# Reading edits to a nanobody against a DUF448 protein

The target is a DUF448 domain-containing protein from Solirubrobacterales.

Target sequence: MVVVARSPIRTCVGCRSTHPQNQLVRLAAHEGHVVPDPARALPGRGAYVCGAACLEQAVKRRALPRAFRQKVAIPVDLVESIG

Starting nanobody, numbered sequentially along the chain: QVQLQESGGGLVQPGGSLRLSCAASGFTFNKSAMYWVRQAPEKGLEWVSTILGSGRSIYYKDSVKGRFTVSRDNAKNTLYLQMNSLKPEDAAQYYCARTDNSPPYEAYRGQGTQVTVSS

The predicted pose of the binder on its target:
């Protein structure tokens, strides 16, 4: 286990359950595209998902444009690039 | 265990080129998004580029577009950053990074490789 003093609690935009941040994949919007951002290196608003299944649910529910407050595209290989 | 090892840094003149490599092991490389980030002295960590697992989706920080090219060779588990037209502001310690495909989702980085651009 990596020692982290505290991890903020975030809501998964797919299933809407809450988890410590390190149990979720951070997503960012870059030039209108959703990209994974686990290093938290990209600026701006983040959205969080539990993994690939919740990402698919978030897409189906149109949760990502709302979370990012802009129209966003989902790269075809995004789901397979996260777990 | 996950291992990432950057190489290819060095000293170049402005306008010069370098090719960085990142050797990866201990995870399913072709199913991991990979990143280049950099850190100059007394500055925060700065995102440079992202390439998704298949290599089809590629994103760059605006200031490096047209000068830097990220690529991956999934058969060799290796990530590359070709840096052309280097500027003094590109001088930094460069790291490759990835996330786990399962919780806990943490960014793993190598030790980095130094890029120095002399005026």

All structures and binding outcomes here are computational predictions, and none has been measured.

## Design 1: N30S

Should the N30S variant bind the target worse than the starting design, our current lead?

Prediction: No, it should bind about as well, and the lead stays. Neither asparagine nor serine at this CDR1 position keeps a lasting contact with the target, which probably explains why the swap matters so little.

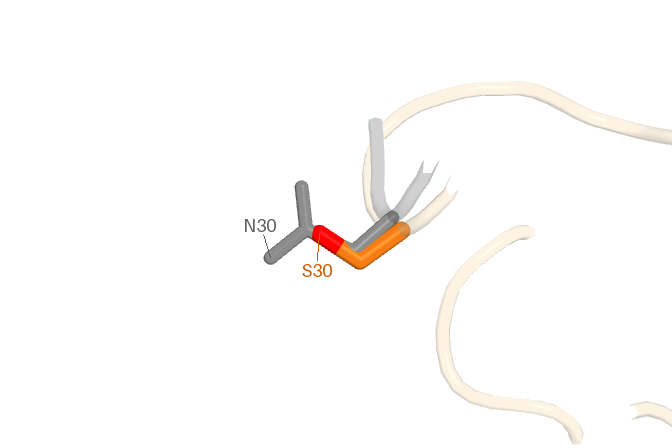
N30S, with no target residue near enough to draw; close-ups show the old side chain in gray, the new one in orange and target residues in blue. Each close-up shows one of several predicted models, with close polar atoms joined by dashes; only those that persist from model to model count as bonds in the text.

## Design 2: Y59V and Y105H

Assume Y59V and Y105H are introduced. Is binding predicted to drop?

Prediction: No, it is predicted to stay level, and neither edit is kept. In CDR2, V59 still lies against target H30 and V35 but loses the tyrosine's packing and hydrogen bond with H33. In CDR3, H105 still covers target Q23, L24 and V25, bonding to the backbone of Q23 instead of N22 and C50. The retained packing may be enough, even though binder Y35 and A107 also lose contacts.

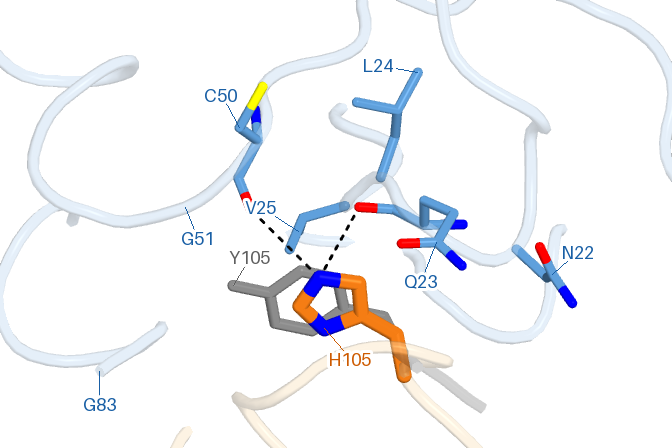
Y105H with target N22, Q23, L24, V25 and C50.

## Design 3: L52N

Can L52N be regarded as beneficial for engaging the target?

Prediction: No, it is predicted to be highly detrimental and is dropped. L52 in CDR2 nestles among target P36, P75, D77, L78 and S81. With asparagine, the binder cannot be placed reliably, suggesting that a polar amide is a poor substitute for leucine's hydrophobic packing.

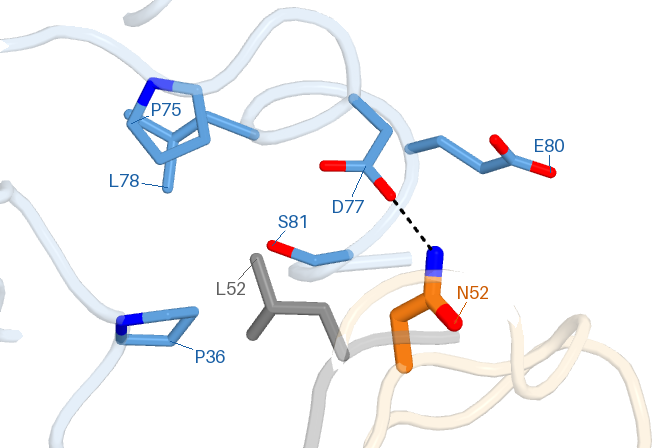
L52N with target P36, P75, D77, L78 and S81.

## Design 4: Y105W

Is Y105W an improvement over the current lead?

Prediction: No, its predicted binding is on par, so the tyrosine stays. Binder W105 preserves the backbone bond to target N22 and the packing along Q23 to V25. It adds packing against target N22 and C50 and bonds to the backbone of Q23 instead of C50. The larger ring seems to fit without adding any benefit.

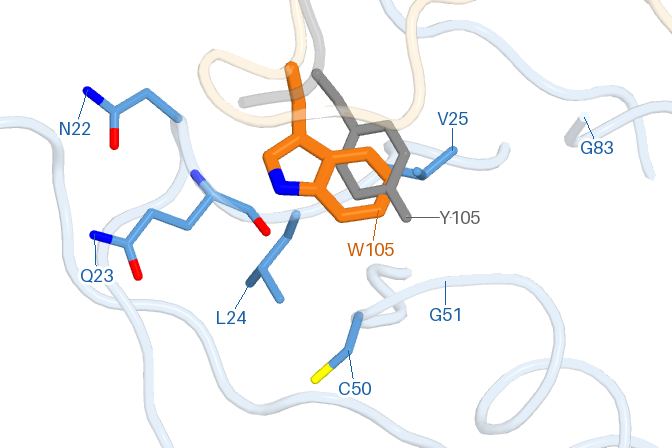
Y105W with target N22, Q23, L24, V25 and C50.

## Design 5: Y59N

Would Y59N hurt how this binder sticks to the target?

Prediction: Yes, it is predicted to hurt and is set aside. Binder Y59 rests against target H30, H33 and V35 and hydrogen-bonds to H33, whereas asparagine only grazes them. Since valine is tolerated in design 2 without that bond, lost packing is the likelier cause.

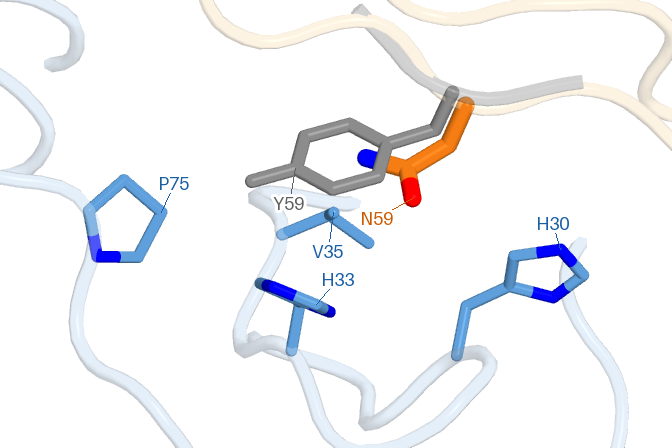
Y59N with target H30, H33 and V35.

## Design 6: A33Q

Should the A33Q variant bind worse than the current lead?

Prediction: Yes, it is expected to bind worse, so the alanine stays. A33 in CDR1 makes a backbone-to-backbone hydrogen bond with target S81. Glutamine instead touches target P36 and bonds to its backbone. Meanwhile, binder G53 loses its bond to target S81, and binder Y35 and L52 lose some packing, so the longer side chain may be crowding its neighbours.

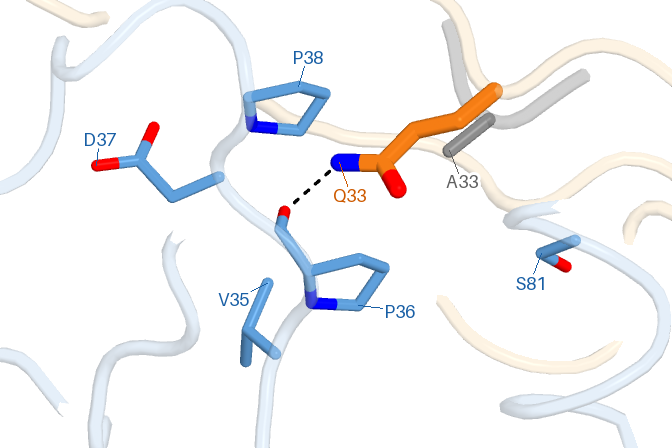
A33Q with target P36, P38 and S81.

## Design 7: Y59R and E106D

Suppose Y59R and E106D are made together. Is binding predicted to fall?

Prediction: No, it is predicted to hold level, and the lead is unchanged. Binder R59 packs against target H33 and V35, hydrogen-bonds to H30 and H33, and forms a salt bridge with E31, plausibly making up for the lost ring. In CDR3, E106 only brushes target N22, and D106 has no stable partner.

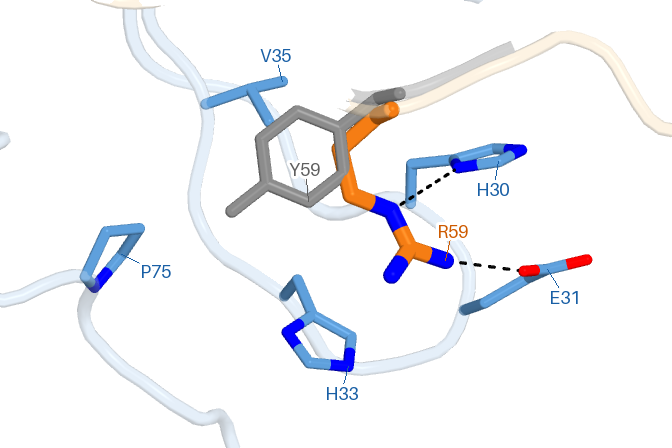
Y59R with target H30, E31, H33 and V35.

## Design 8: L52K

Can L52K be considered beneficial for binding?

Prediction: No, it is predicted to be severely detrimental and is discarded. The leucine's fit between target P36 and the P75 to S81 stretch gives way to a complex with no dependable arrangement. Target D77 is nearby, but any attraction to it probably cannot repay the cost of burying lysine's charge.

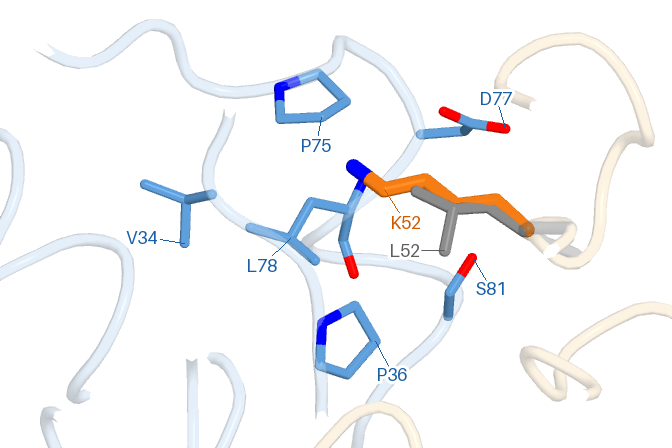
L52K laid onto the earlier design's pose, with target P36, P75, D77, L78 and S81.

## Design 9: S32N and S57I

Is the variant with S32N and S57I an improvement over the current lead?

Prediction: No, it is a large step backward in predicted binding, and both serines stay. In the lead, S32 in CDR1 skims target S81, while S57 in CDR2 hydrogen-bonds to target D77. The variant has no clear binding position. Isoleucine's side chain cannot make that bond, but either edit could be responsible.

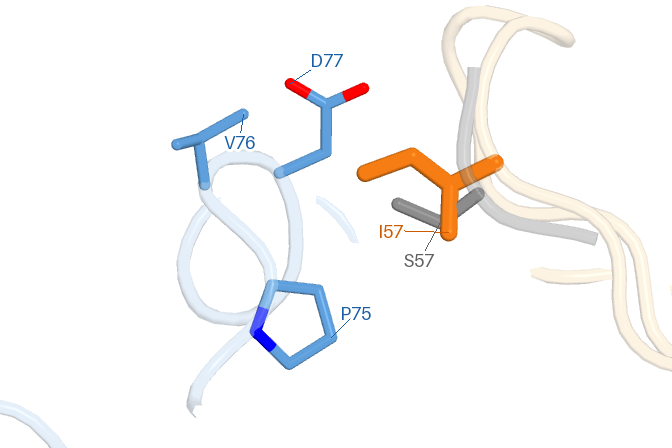
S57I with target P75, V76 and D77.

## Design 10: L52H

Would L52H hurt the binder's hold on the target?

Prediction: Yes, it is predicted to hurt badly and is not kept. With histidine replacing the leucine that lies against target P36, P75 and L78, the binder's placement becomes uncertain. Asparagine, lysine and histidine differ in shape but are all more polar than leucine, which points to a need for hydrophobic packing.

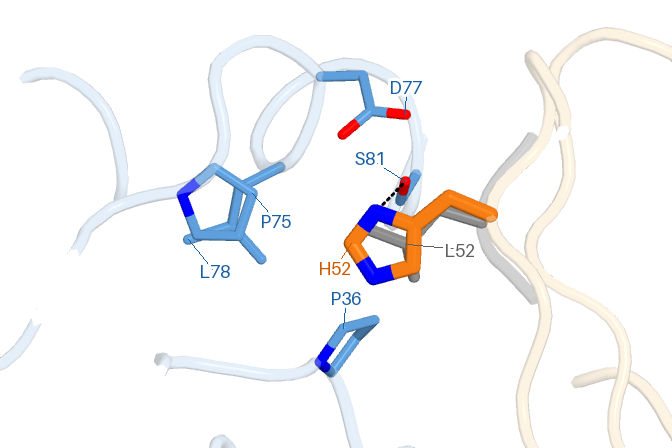
L52H with target P36, P75, D77, L78 and S81.

## Design 11: A33L and L52R

Should a variant carrying A33L and L52R bind worse than the current lead?

Prediction: Yes, it is expected to bind far worse, and both edits are dropped. Binder A33 and L52 both meet target S81 in the lead, while the variant yields no trustworthy complex. Bulk at position 33 and charge at 52 each echo earlier setbacks, though their effects cannot be separated here.

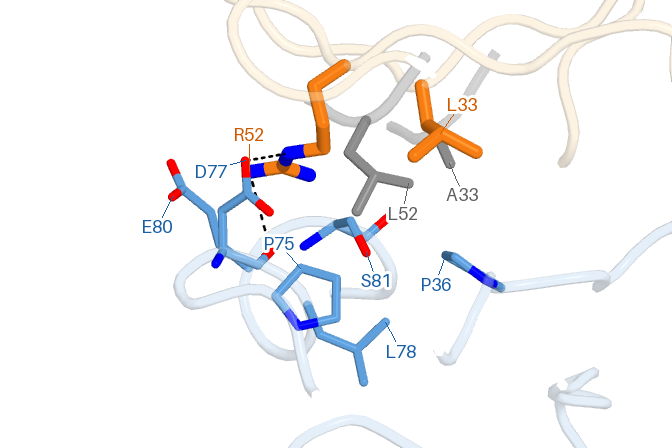
L52R and A33L with target P36, P75, D77, L78 and S81.

## Design 12: S54Y

Assume S54Y is introduced. Is binding predicted to drop?

Prediction: Yes, it is predicted to drop, so the serine stays. S54 in CDR2 sits against target D77 and hydrogen-bonds to it. Tyrosine leans on target E80 instead, apparently a poor trade for a short hydroxyl side chain that meets the carboxylate.

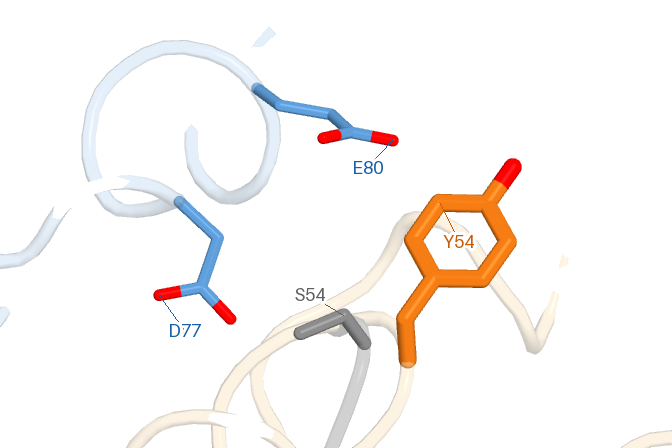
S54Y with target D77 and E80.

## Design 13: Y35R and R56Y

Can Y35R with R56Y be regarded as beneficial for engaging the target?

Prediction: No, the pair is predicted to be very detrimental and is left behind. Y35 in CDR1 lies against target P36 and P38 and bonds to the P36 backbone, whereas R56 in CDR2 hardly reaches target V76 and D77. The variant cannot be positioned with confidence. Losing the ring against the prolines is a plausible cause, but neither edit is tested alone.

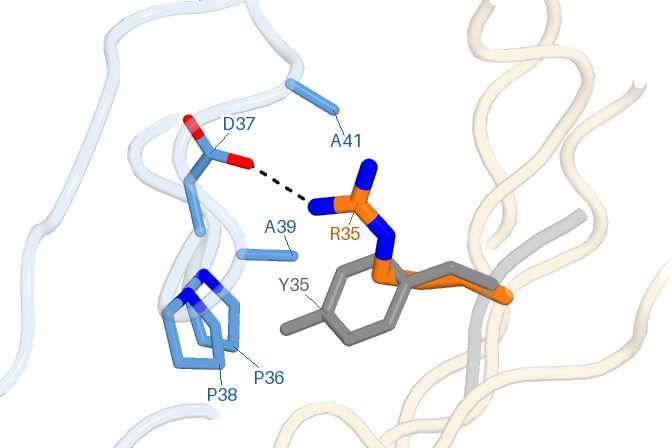
Y35R with target P36, D37 and P38.

## Design 14: G53S

Is G53S an improvement over the current lead?

Prediction: Yes, it improves predicted binding and becomes the current lead. G53 in CDR2 offers only a backbone hydrogen bond to target S81. Serine keeps it and adds hydrogen bonds and packing with E80 and S81 on the target helix. Binder K31 also gains contact with target E80, and binder S54 gains a backbone bond to target D77. A small hydroxyl side chain seems well matched to this polar surface.

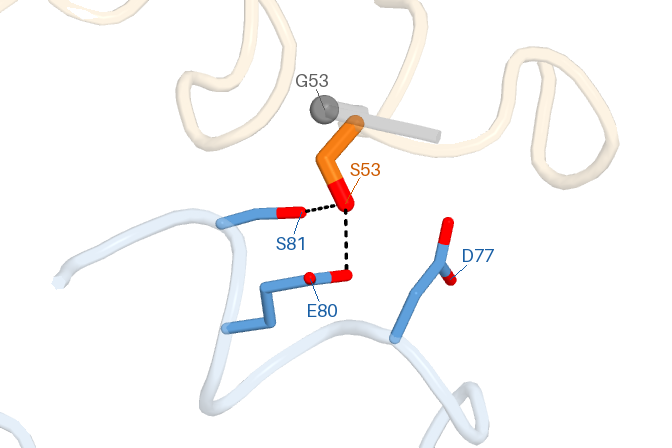
G53S with target D77, E80 and S81.

## Design 15: N101I

Would N101I hurt how the binder sticks?

Prediction: No, it is predicted to have no real effect, and the G53S lead stands. Both asparagine and isoleucine at this CDR3 position only graze target I82, so the added hydrophobic surface probably goes unused.

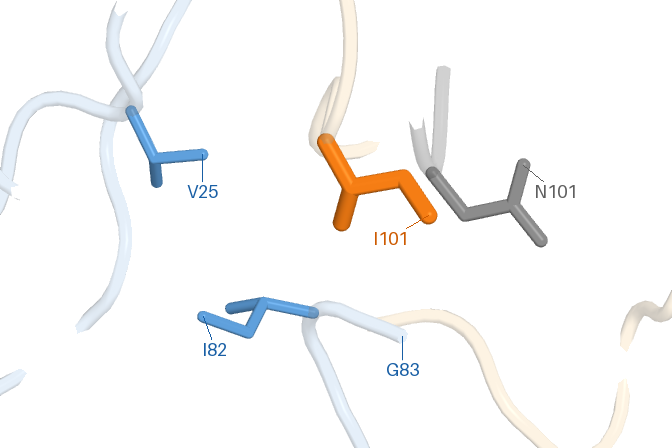
N101I with target V25, I82 and G83.

## Design 16: T99E and D100T

Should the variant with T99E and D100T bind worse than the current lead?

Prediction: No, it is expected to bind better, and both CDR3 edits join G53S in the lead. Binder E99 rests on target P38 as the threonine does, and binder position 100 has no consistent contact before or after. Binder Y35 loses its bond to the target P36 backbone. These contacts do not explain the gain, and neither edit can be credited alone.

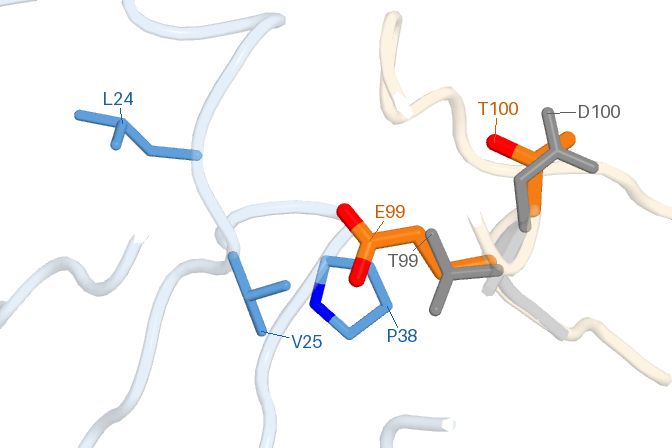
T99E and D100T with target L24, V25 and P38.

## Design 17: P103L

Suppose P103L is introduced. Is binding predicted to fall?

Prediction: Yes, it is predicted to fall sharply, so the proline stays. P103 in CDR3 sits against target Q23, while leucine merely brushes target N22. Proline also restricts the backbone, so it may help hold the loop in a suitable shape.

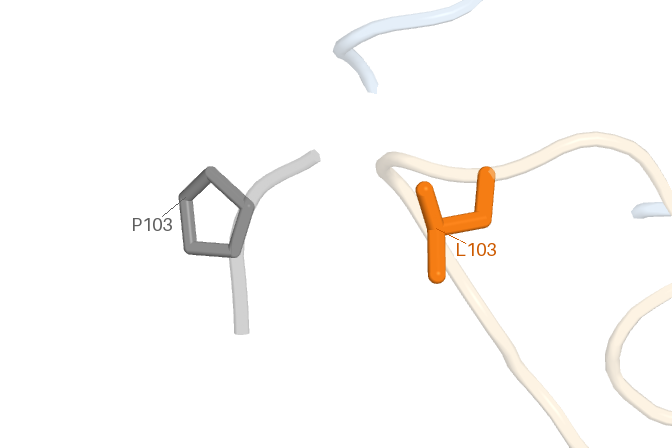
P103L, with the old binder laid onto the new pose and no target residue near enough to draw.

## Design 18: A107L

Can A107L be regarded as beneficial for engaging the target?

Prediction: Yes, it is predicted to be highly beneficial and is carried forward. A107 in CDR3 touches target A39 in the starting design but has no persistent contact in the current lead. Leucine reaches both P38 and A39 on the target, probably filling a gap over this nonpolar stretch of loop.

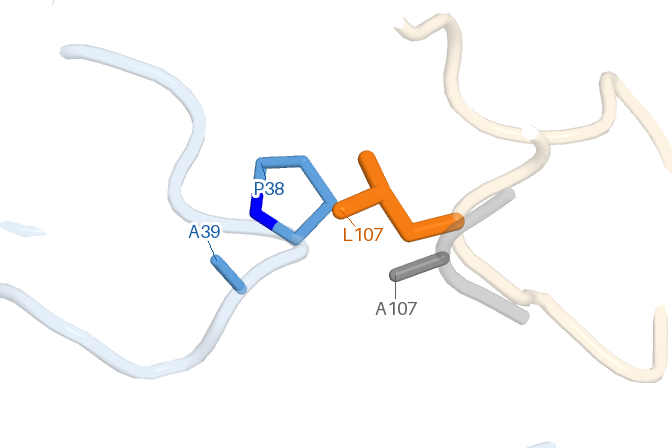
A107L with target P38 and A39.

## What this target wants from a binder

The best design overall is design 18, carrying G53S, T99E, D100T and A107L. It is predicted to bind far better than the start, and its interface is modelled with confidence.

Final sequence: QVQLQESGGGLVQPGGSLRLSCAASGFTFNKSAMYWVRQAPEKGLEWVSTILSSGRSIYYKDSVKGRFTVSRDNAKNTLYLQMNSLKPEDAAQYYCARETNSPPYELYRGQGTQVTVSS

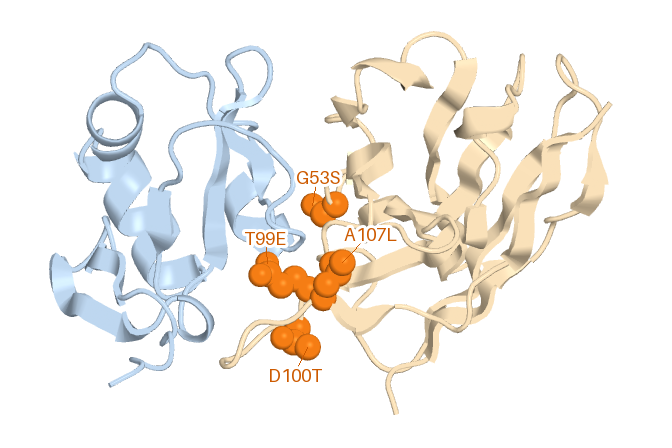
The whole final complex, with the target in pale blue, the binder in pale orange and the side chains that differ from the start as orange spheres.

Around target P75 to S81, the predictions favor a hydrophobic leucine at binder position 52, flanked by small hydrogen-bonding side chains. Binder S53 meets target E80 and S81, while binder S54 and S57 meet target D77. A small alanine at binder position 33 appears to leave room for its backbone to pair with target S81.

Along target P36 to A39, they favor nonpolar packing from binder L107, with Y35 retained and E99 and T100 taken as a pair. Near target N22 to V25, they favor proline at binder position 103 and accept each ring tried at 105. Binder position 59 seems to need a side chain that can pack against the target strand at V35: tyrosine serves, as do valine and arginine within paired edits. Framework contacts from binder W47, Y60 and K65 persist but are untested.

The predictions argue against polar or charged replacements for binder L52, added bulk at 33 or 54, asparagine at 59 and leucine at 103. They also disfavor S32N with S57I and Y35R with R56Y, though in each pair the responsible edit remains uncertain.